# Changes to a nanobody against sulfur carrier protein TusA

The binder, a nanobody, covered a largely hydrophobic surface where a helix lies beside an exposed strand on tRNA 2-thiouridine synthesizing protein A (TusA) from Kordiimonas. All structures and binding outcomes here were computed, not measured.

Target: MDDTDERFAAHLDVTGMLCPMPVLRTRRKLDDLSPGDMLLVEASDPAVVQDMPAFCSMAGHTLVMARVEGDKYLFEIRKGDADDA

Starting nanobody: QVQLQESGGGLVQPGGSLTLSCAASGYTSSLFSMGWFRQAPGKENEGVAAIILRSDYTTYADSVKGRFTISRDNAKDTVYLRMNSLKPEDTAIYYCASSRAFRVDGGPPDYWGQGTQVTVSS

This is the structural model for those sequences.
Amino acid sequence: MDDTDERFAAHLDVTGMLCPMPVLRTRRKLDDLSPGDMLLVEASDPAVVQDMPAFCSMAGHTLVMARVEGDKYLFEIRKGDADDA
Amino acid sequence: QVQLQESGGGLVQPGGSLTLSCAASGYTSSLFSMGWFRQAPGKENEGVAAIILRSDYTTYADSVKGRFTISRDNAKDTVYLRMNSLKPEDTAIYYCASSRAFRVDGGPPDYWGQGTQVTVSS
């Protein structure tokens, strides 16, 4: 975890995990956060490119940023208000 | 190298509709997102809509929500911007843009198209 990056309430490293585990772990981590909190997720399974944005949309979270870095995918997710989902 | 080719611009009356298309070619496997920016005379360039290329995740500027819809056809490396209920303030040059990242709050895209003029006038 990069201590200089205070935007994130949590970091989740799910590299090495295959579908469906990256999304399931992301959902579980977000359950521990408060609305408005930011989560950084690192994953390696290419399926997350479709699955993570779909999860954010269905669960009412905001995908703030997504990108490829080397052989990893990075997602910045802001926990939404479940009442609006 | 990635090339972006817009089409579909033109002159339309207020309340009318247009659909813009943007076809990407070249090294398109490097792209993560595509979207549309616009620039009216004397105004700053602004993001209009964006989509993640392997998903249905989209974002819109507040000024166009409910009126514009971005969509994609990944088999053709093409995105579309369907613009309904057009207003004179939508008059601008519309630029297709693509990036190796998706950013909800914006950031410079990696590639730009040449632009297509949309004019909304009585």
């Amino acid at each position: 975890m990069d201590d200089t990056d205070e935007r994130f309430a949590a970091h989740l490293d799910v590299t090495g995990m295959l579908c469906p585990m990256p999304v399931l772990r992301t959902r579980r981590k977000l359950d521990d956060l408060s609305p408005g909190d930011m989560l950084l997720v690192e994953a390696s399974d290419p399926a997350v490119v479709q699955d993570m944005p779909a999860f954010c949309s269905m669960a009412g979270h905001t995908l703030v940023m997504a990108r490829v870095e080397g052989d990893k995918y990075l997602f910045e997710i802001r926990k939404g208000d479940a009442d609006d989902a | 190298q990635v090339q972006l080719q817009e089409s579909g611009g033109g002159l339309v009356q207020p309340g009318g509709s247009l659909t813009l298309s943007c076809a990407a070619s070249g090294y398109t496997s490097s792209l993560f997102s595509m979207g549309w920016f616009r620039q009216a005379p004397g105004k700053e360039n602004e993001g209009v809509a964006a989509i993640i290329l392997r998903s249905d995740y989209t974002t819109y500027a507040d000024s166009v929500k409910g009126r514009f819809t971005i969509s994609r056809d990944n088999a053709k490396d093409t995105v579309y911007l369907r613009m309904n209920s057009l207003k004179p303030e939508d008059t601008a040059i519309y630029y297709c843009a693509s990036s190796r990242a998706f950013r909800v709050d914006g950031g410079p895209p990696d590639y730009w198209g040449q632009g297509t003029q949309v004019t909304v006038s009585s």

Numbering runs sequentially along each chain rather than by an antibody scheme. Binder position 32 lies in CDR1, positions 52 to 57 in CDR2, and 100 to 106 in CDR3. The target's helix carries V49, Q50, P53 and S57, and its strand runs from T62 to V68. Each design was made from, and compared with, the best so far, called the reference.

Design 1. I52V shortened a binder isoleucine that rested against target P53. The variant was a drop, predicted to bind worse than the reference. No reliable placement on the target emerged. The lost methyl group may have helped cover the proline ring in this setting.

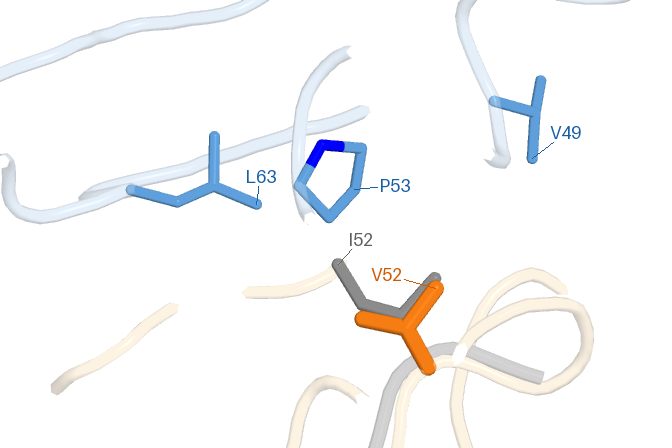
I52V near target V49, P53 and L63, with the old side chain gray, the new one orange and target residues blue. The close-ups each come from a single predicted structure, whose polar contacts are dashed; only those that persist from model to model count as bonds in the text.

Design 2. I52V was paired with R54G, at binder residues that touched target P53 and V49, respectively. Together they yielded predicted binding about equal to that of the reference, which stayed. V52 only grazed target V49, and G54 only grazed Q50. Since I52V alone had done worse, glycine apparently compensated, perhaps by letting the loop settle differently.

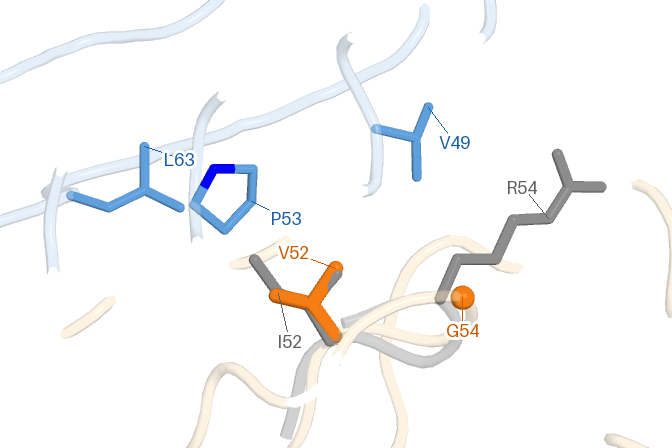
I52V and R54G with target V49, P53 and L63.

Design 3. Y57K replaced a tyrosine that lay against target P53 and L63 and hydrogen-bonded to the L63 backbone, while R100S replaced an arginine that skimmed target R67 and V68. This binder was expected to bind less avidly than the reference, and its position on the target was uncertain. Losing the aromatic ring was a plausible cause, though neither change was tested alone.

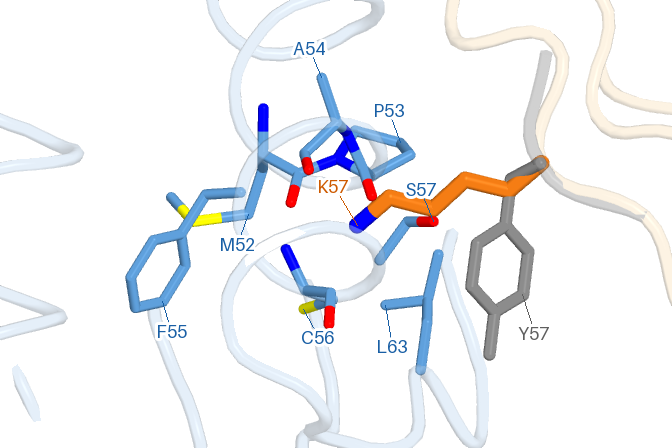
Y57K laid onto the earlier design's pose, near target P53, S57 and L63.

Design 4. F32I, R54G and S55T altered residues that touched target V49 and A66, V49, and P53, respectively. The variant was a keeper, predicted to bind better, and became the reference. I32 contacted target V49 and V68, T55 met Q50, and G54 brushed Q50. Binder R100 gained a backbone hydrogen bond with target V68, although binder Y57 lost its packing and hydrogen bond with L63. The slimmer residues may have let CDR3 lie further along the strand, but no single change could be credited.

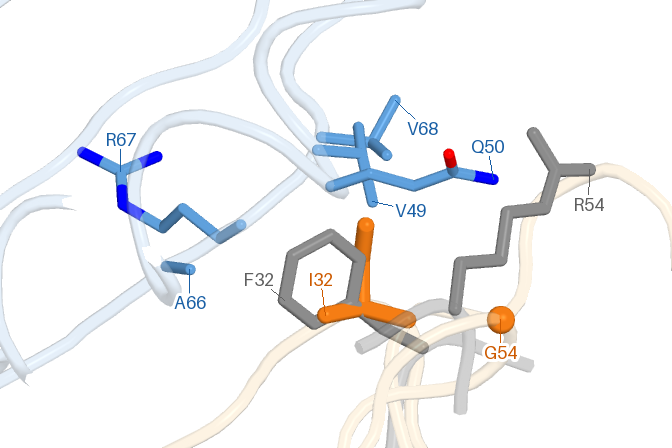
F32I and R54G with target V49, Q50, A66 and V68.

Design 5. I32V, Y57I and R100L changed the binder residues touching target V49 and V68, touching P53 and S57, and bonding to the V68 backbone, respectively. They yielded a much looser predicted binder, with no dependable complex. Shorter side chains at 32 and 57 may have left the hydrophobic surface poorly covered.

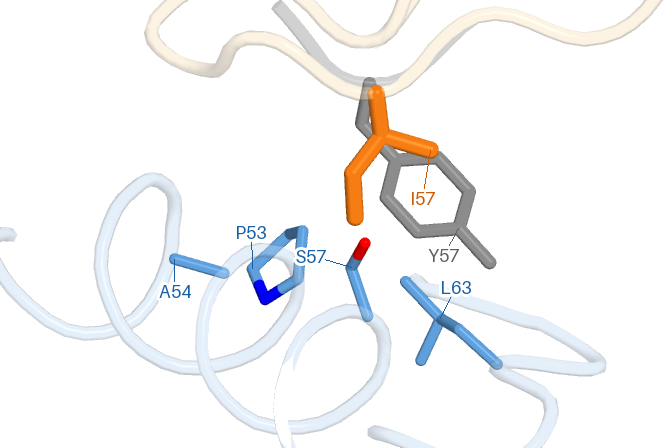
Y57I laid onto the earlier design's pose, near target P53, S57 and L63.

Design 6. I32L, I52F and V104I acted on residues contacting target V49 and V68, P53, and V64, respectively; V104 also bonded to the V64 backbone. This binder was expected to bind far less avidly, and it found no settled position. All three remained hydrophobic, so shape or bulk was the likelier problem.

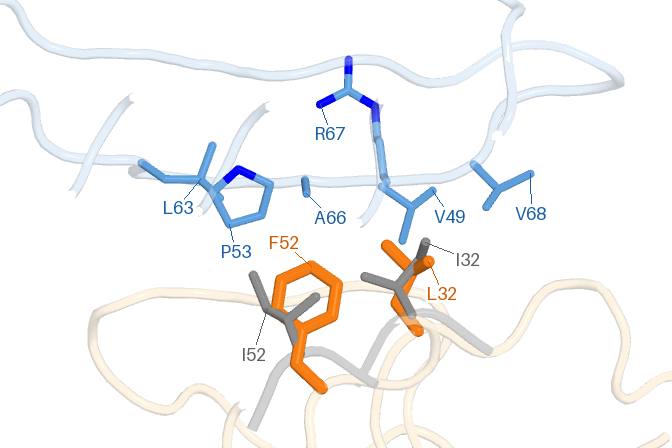
I32L and I52F with target V49, P53, L63 and V68.

Design 7. I52V returned at the contact with target P53, alongside R100Y at the residue whose backbone bonded to target V68. The variant was predicted to bind better and was kept as the reference. Y100 preserved that bond, and V52 lightly touched target V49, P53 and L63. Binder T55 now reached P53, and binder Y57 recovered its packing and hydrogen bond with L63. Valine may have let CDR2 sit closer now that glycine occupied 54, and removing a positive charge near target R67 may also have helped.

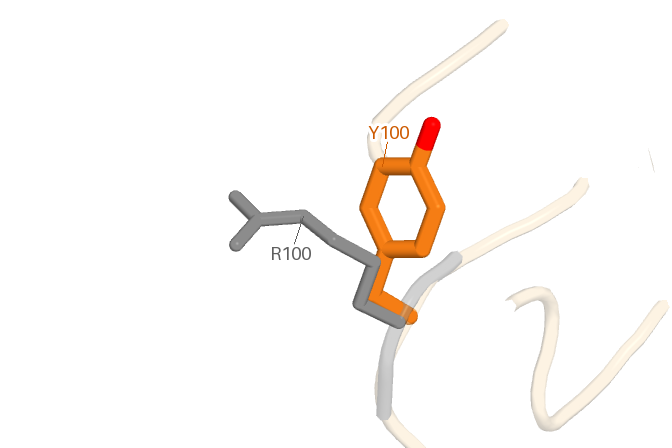
R100Y, with no target residue close enough to be drawn.

Design 8. A101L enlarged a binder alanine that sat against target R67. This change yielded a far looser predicted binder that could not be placed reliably. There was probably too little room for leucine where CDR3 ran beside the strand.

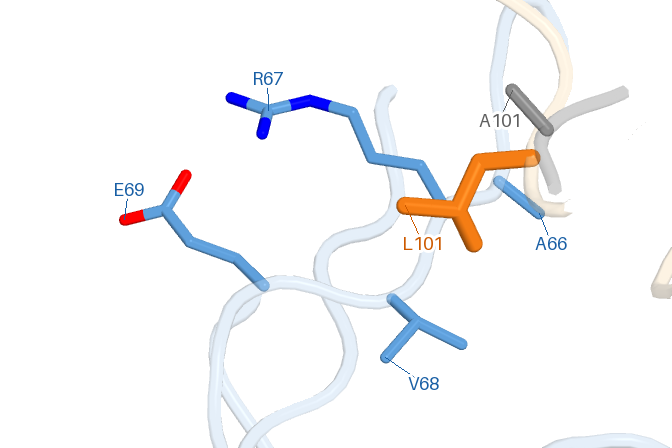
A101L laid onto the earlier design's pose, near target A66, R67 and V68.

Design 9. Y57T removed the ring contacting target P53, S57 and L63, and V104M replaced the valine against target T62 and V64. This binder was expected to bind much less avidly, and its docking was unresolved. Threonine has a hydroxyl but probably lacked the reach to bond to L63; methionine may also have fitted poorly.

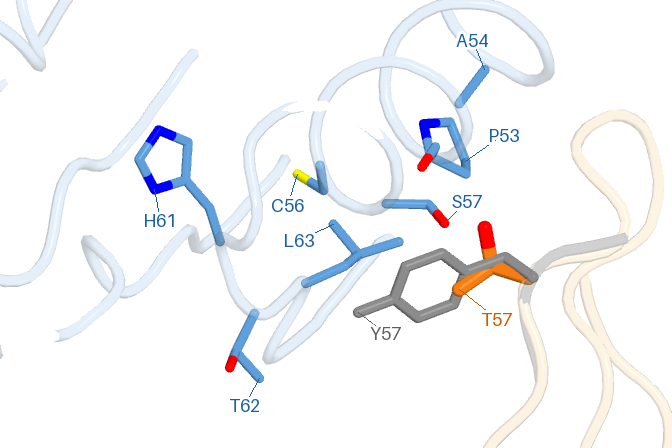
Y57T laid onto the earlier design's pose, near target P53, S57 and L63.

Design 10. Y57R changed the same tyrosine between target helix and strand, and A101V changed the alanine against target R67. The variant was a drop, with far worse predicted binding and no trustworthy arrangement. Arginine may have put charge on a nonpolar patch, or branched valine may have crowded the strand.

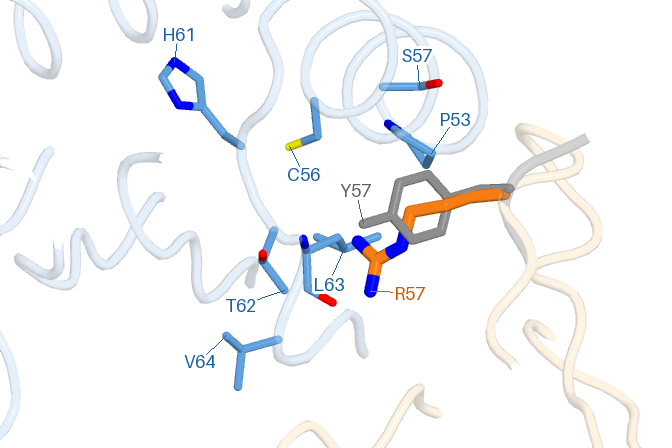
Y57R laid onto the earlier design's pose, near target P53, S57 and L63.

Design 11. I32F restored phenylalanine at a position now touching target V68, and V104K put lysine at the contact with target T62 and V64. The pair yielded a much looser predicted binder of uncertain placement. The starting design had accommodated F32, which cast suspicion on the charged lysine, though the surrounding loops had changed since.

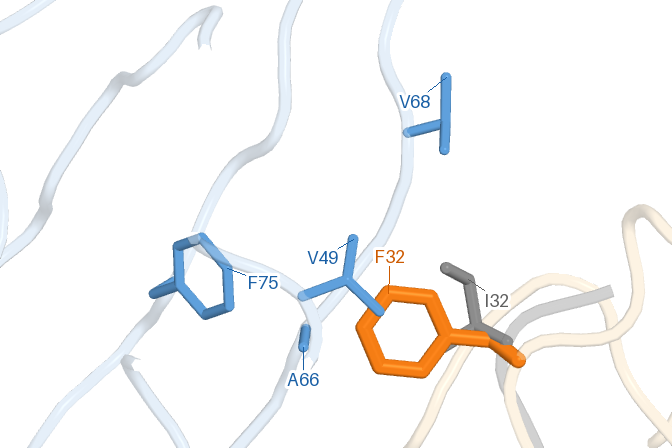
I32F with target V49, A66, V68 and F75.

Design 12. T55L, Y100V and A101S altered residues touching target Q50 and P53, the V68 backbone, and R67, respectively. This binder was expected to bind far less avidly, and no convincing complex formed in the model. Leucine may have been too large beside the helix, but the three effects could not be separated.

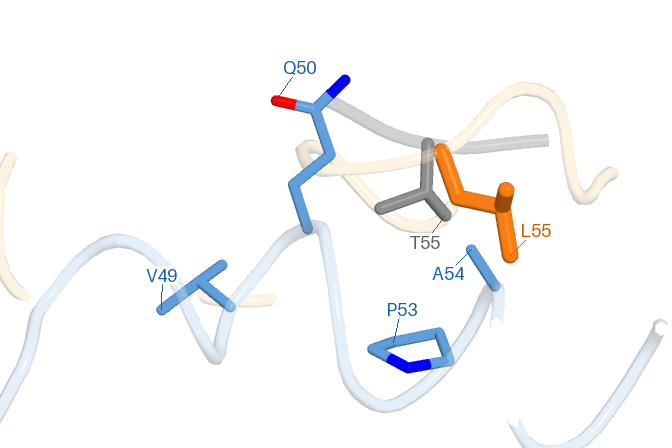
T55L with target V49, Q50, P53 and A54.

Design 13. G54Y and T55R enlarged the glycine that brushed target Q50 and the threonine against Q50 and P53. The variant was dropped, being predicted to bind far worse, without a clear binding position. Two bulky side chains probably crowded this turn against the helix.

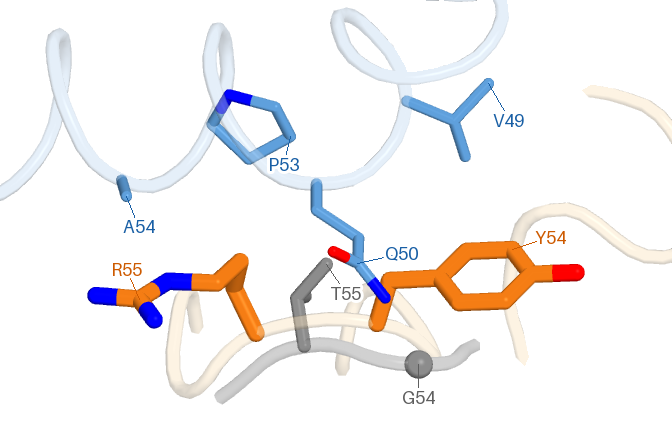
G54Y and T55R with target V49, Q50, P53 and A54.

Design 14. V104F changed only the valine that touched target T62 and V64 and bonded to the V64 backbone. It yielded a far looser predicted binder with no reliable fit. Valine is compact and favors strand geometry, and a large ring may have disturbed the backbone pairing.

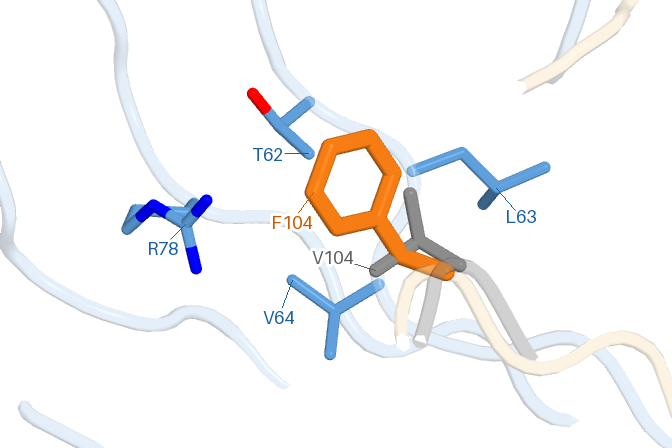
V104F with target T62, L63, V64 and R78.

Design 15. T55M replaced the threonine against target Q50 and P53. The binder with it was expected to bind much less avidly, and its orientation was left in doubt. Together with the leucine and arginine designs, this suggested that position 55 needed a short side chain, possibly one with a hydroxyl.

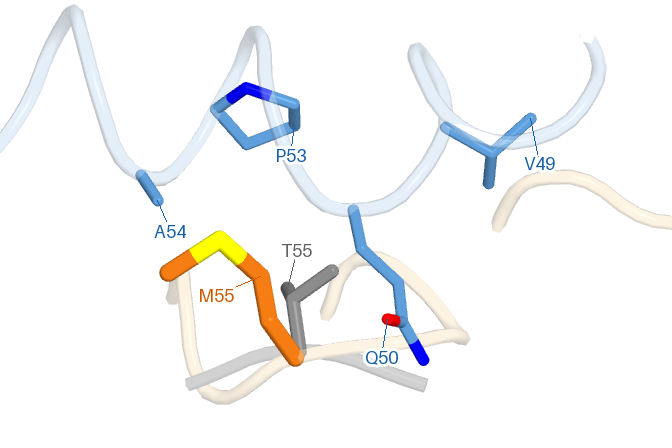
T55M with target V49, Q50, P53 and A54.

Design 16. R103L replaced a binder arginine that lay against target M65. The variant was another drop, predicted to bind far worse and lacking a dependable placement. Leucine would ordinarily suit a methionine neighbor, so the contacts did not explain this result.

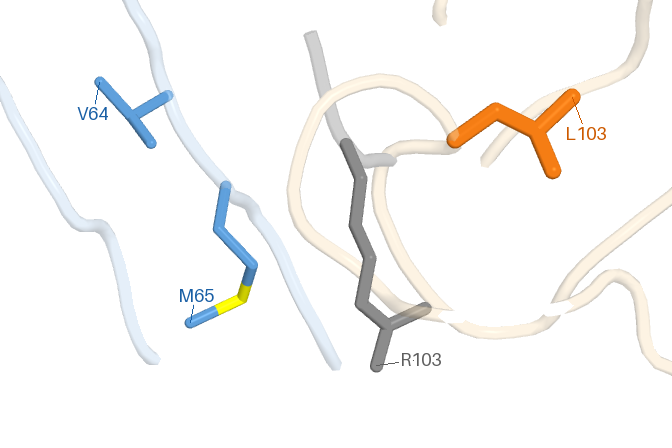
R103L laid onto the earlier design's pose, near target V64 and M65.

Design 17. V52Y enlarged the valine lightly touching target V49, P53 and L63, and Y100W enlarged the tyrosine bonded to the V68 backbone. They yielded a much looser predicted binder with no settled complex. As with phenylalanine in design 6, a ring at 52 may have overfilled the space, though tryptophan could have contributed.

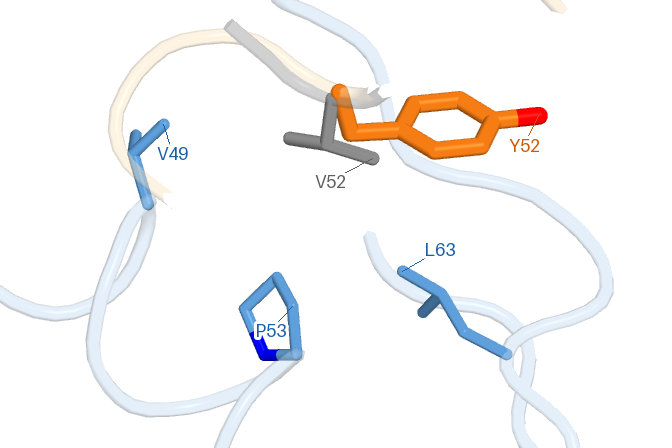
V52Y laid onto the earlier design's pose, near target V49, P53 and L63.

Design 18. I32M changed the contact with target V68, and F102R replaced a phenylalanine that rested on target L63 and bonded to the A66 backbone. This binder was expected to bind far less avidly and could not be docked with confidence. A charge in the hydrophobic center was a likely cause, although it was not isolated.

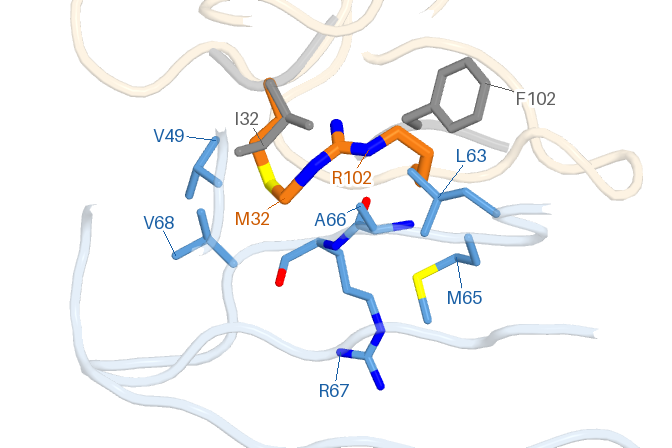
I32M and F102R laid onto the earlier design's pose, near target V49, L63, A66 and V68.

Design 19. G106L replaced a CDR3 glycine that had no consistent contact with the target. The variant was a keeper, predicted to bind far better, and became the reference. Leucine made no lasting target contact either, so the contacts did not explain the gain. It may have steadied the loop in its binding shape.

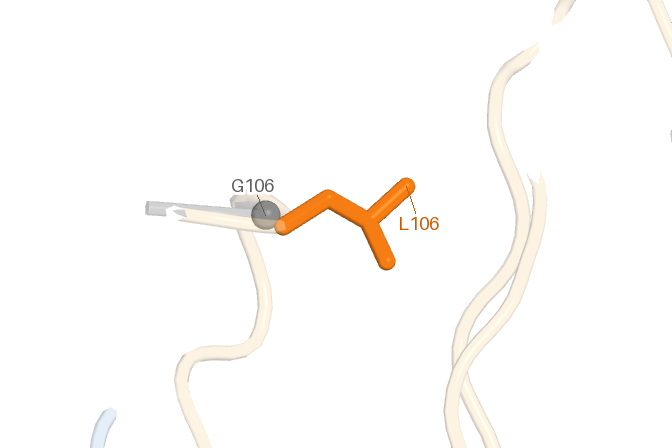
G106L, with no target residue close enough to be drawn.

Design 19 was the best overall, carrying F32I, I52V, R54G, S55T, R100Y and G106L. Its modelled interface was confident, and its predicted binding was far better than that of the starting design.

Final nanobody: QVQLQESGGGLVQPGGSLTLSCAASGYTSSLISMGWFRQAPGKENEGVAAIVLGTDYTTYADSVKGRFTISRDNAKDTVYLRMNSLKPEDTAIYYCASSYAFRVDLGPPDYWGQGTQVTVSS

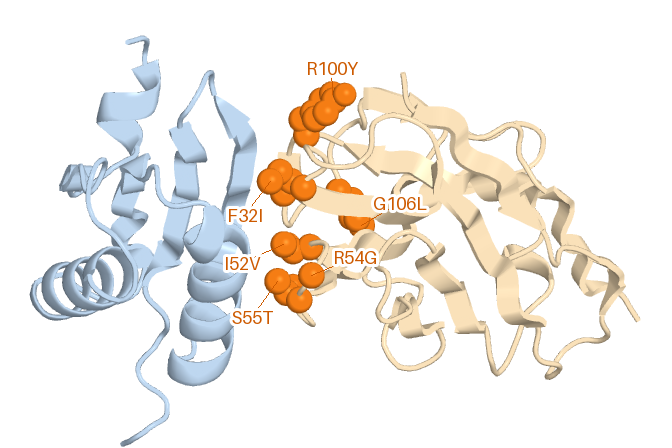
The final complex, with the target pale blue, the binder pale orange and side chains that differ from the start shown as orange spheres.

The predictions favored a CDR3 that paired with the target's strand, through backbone hydrogen bonds from binder Y100, F102 and V104 to target V68, A66 and V64. The preferred side chains there were tyrosine at 100, small alanine at 101 against target R67, phenylalanine at 102 on L63, and compact valine at 104. Arginine at 103 was worth retaining despite having no clear contact in the final model, and leucine at 106 helped from outside the interface.

Toward the helix, the predictions favored binder I32 over target V49, A66 and V68, valine at 52 on P53 when accompanied by glycine at 54, and short threonine at 55 against Q50 and P53. Binder Y57 bridged helix and strand, covering P53, S57 and L63 and bonding to the L63 backbone.

The clearest things to avoid, from single changes, were larger side chains at 55, 101 and 104, and leucine at 103. Combined changes also argued, less directly, against rings at 52, losing tyrosine at 57, and charge at 102 or 104.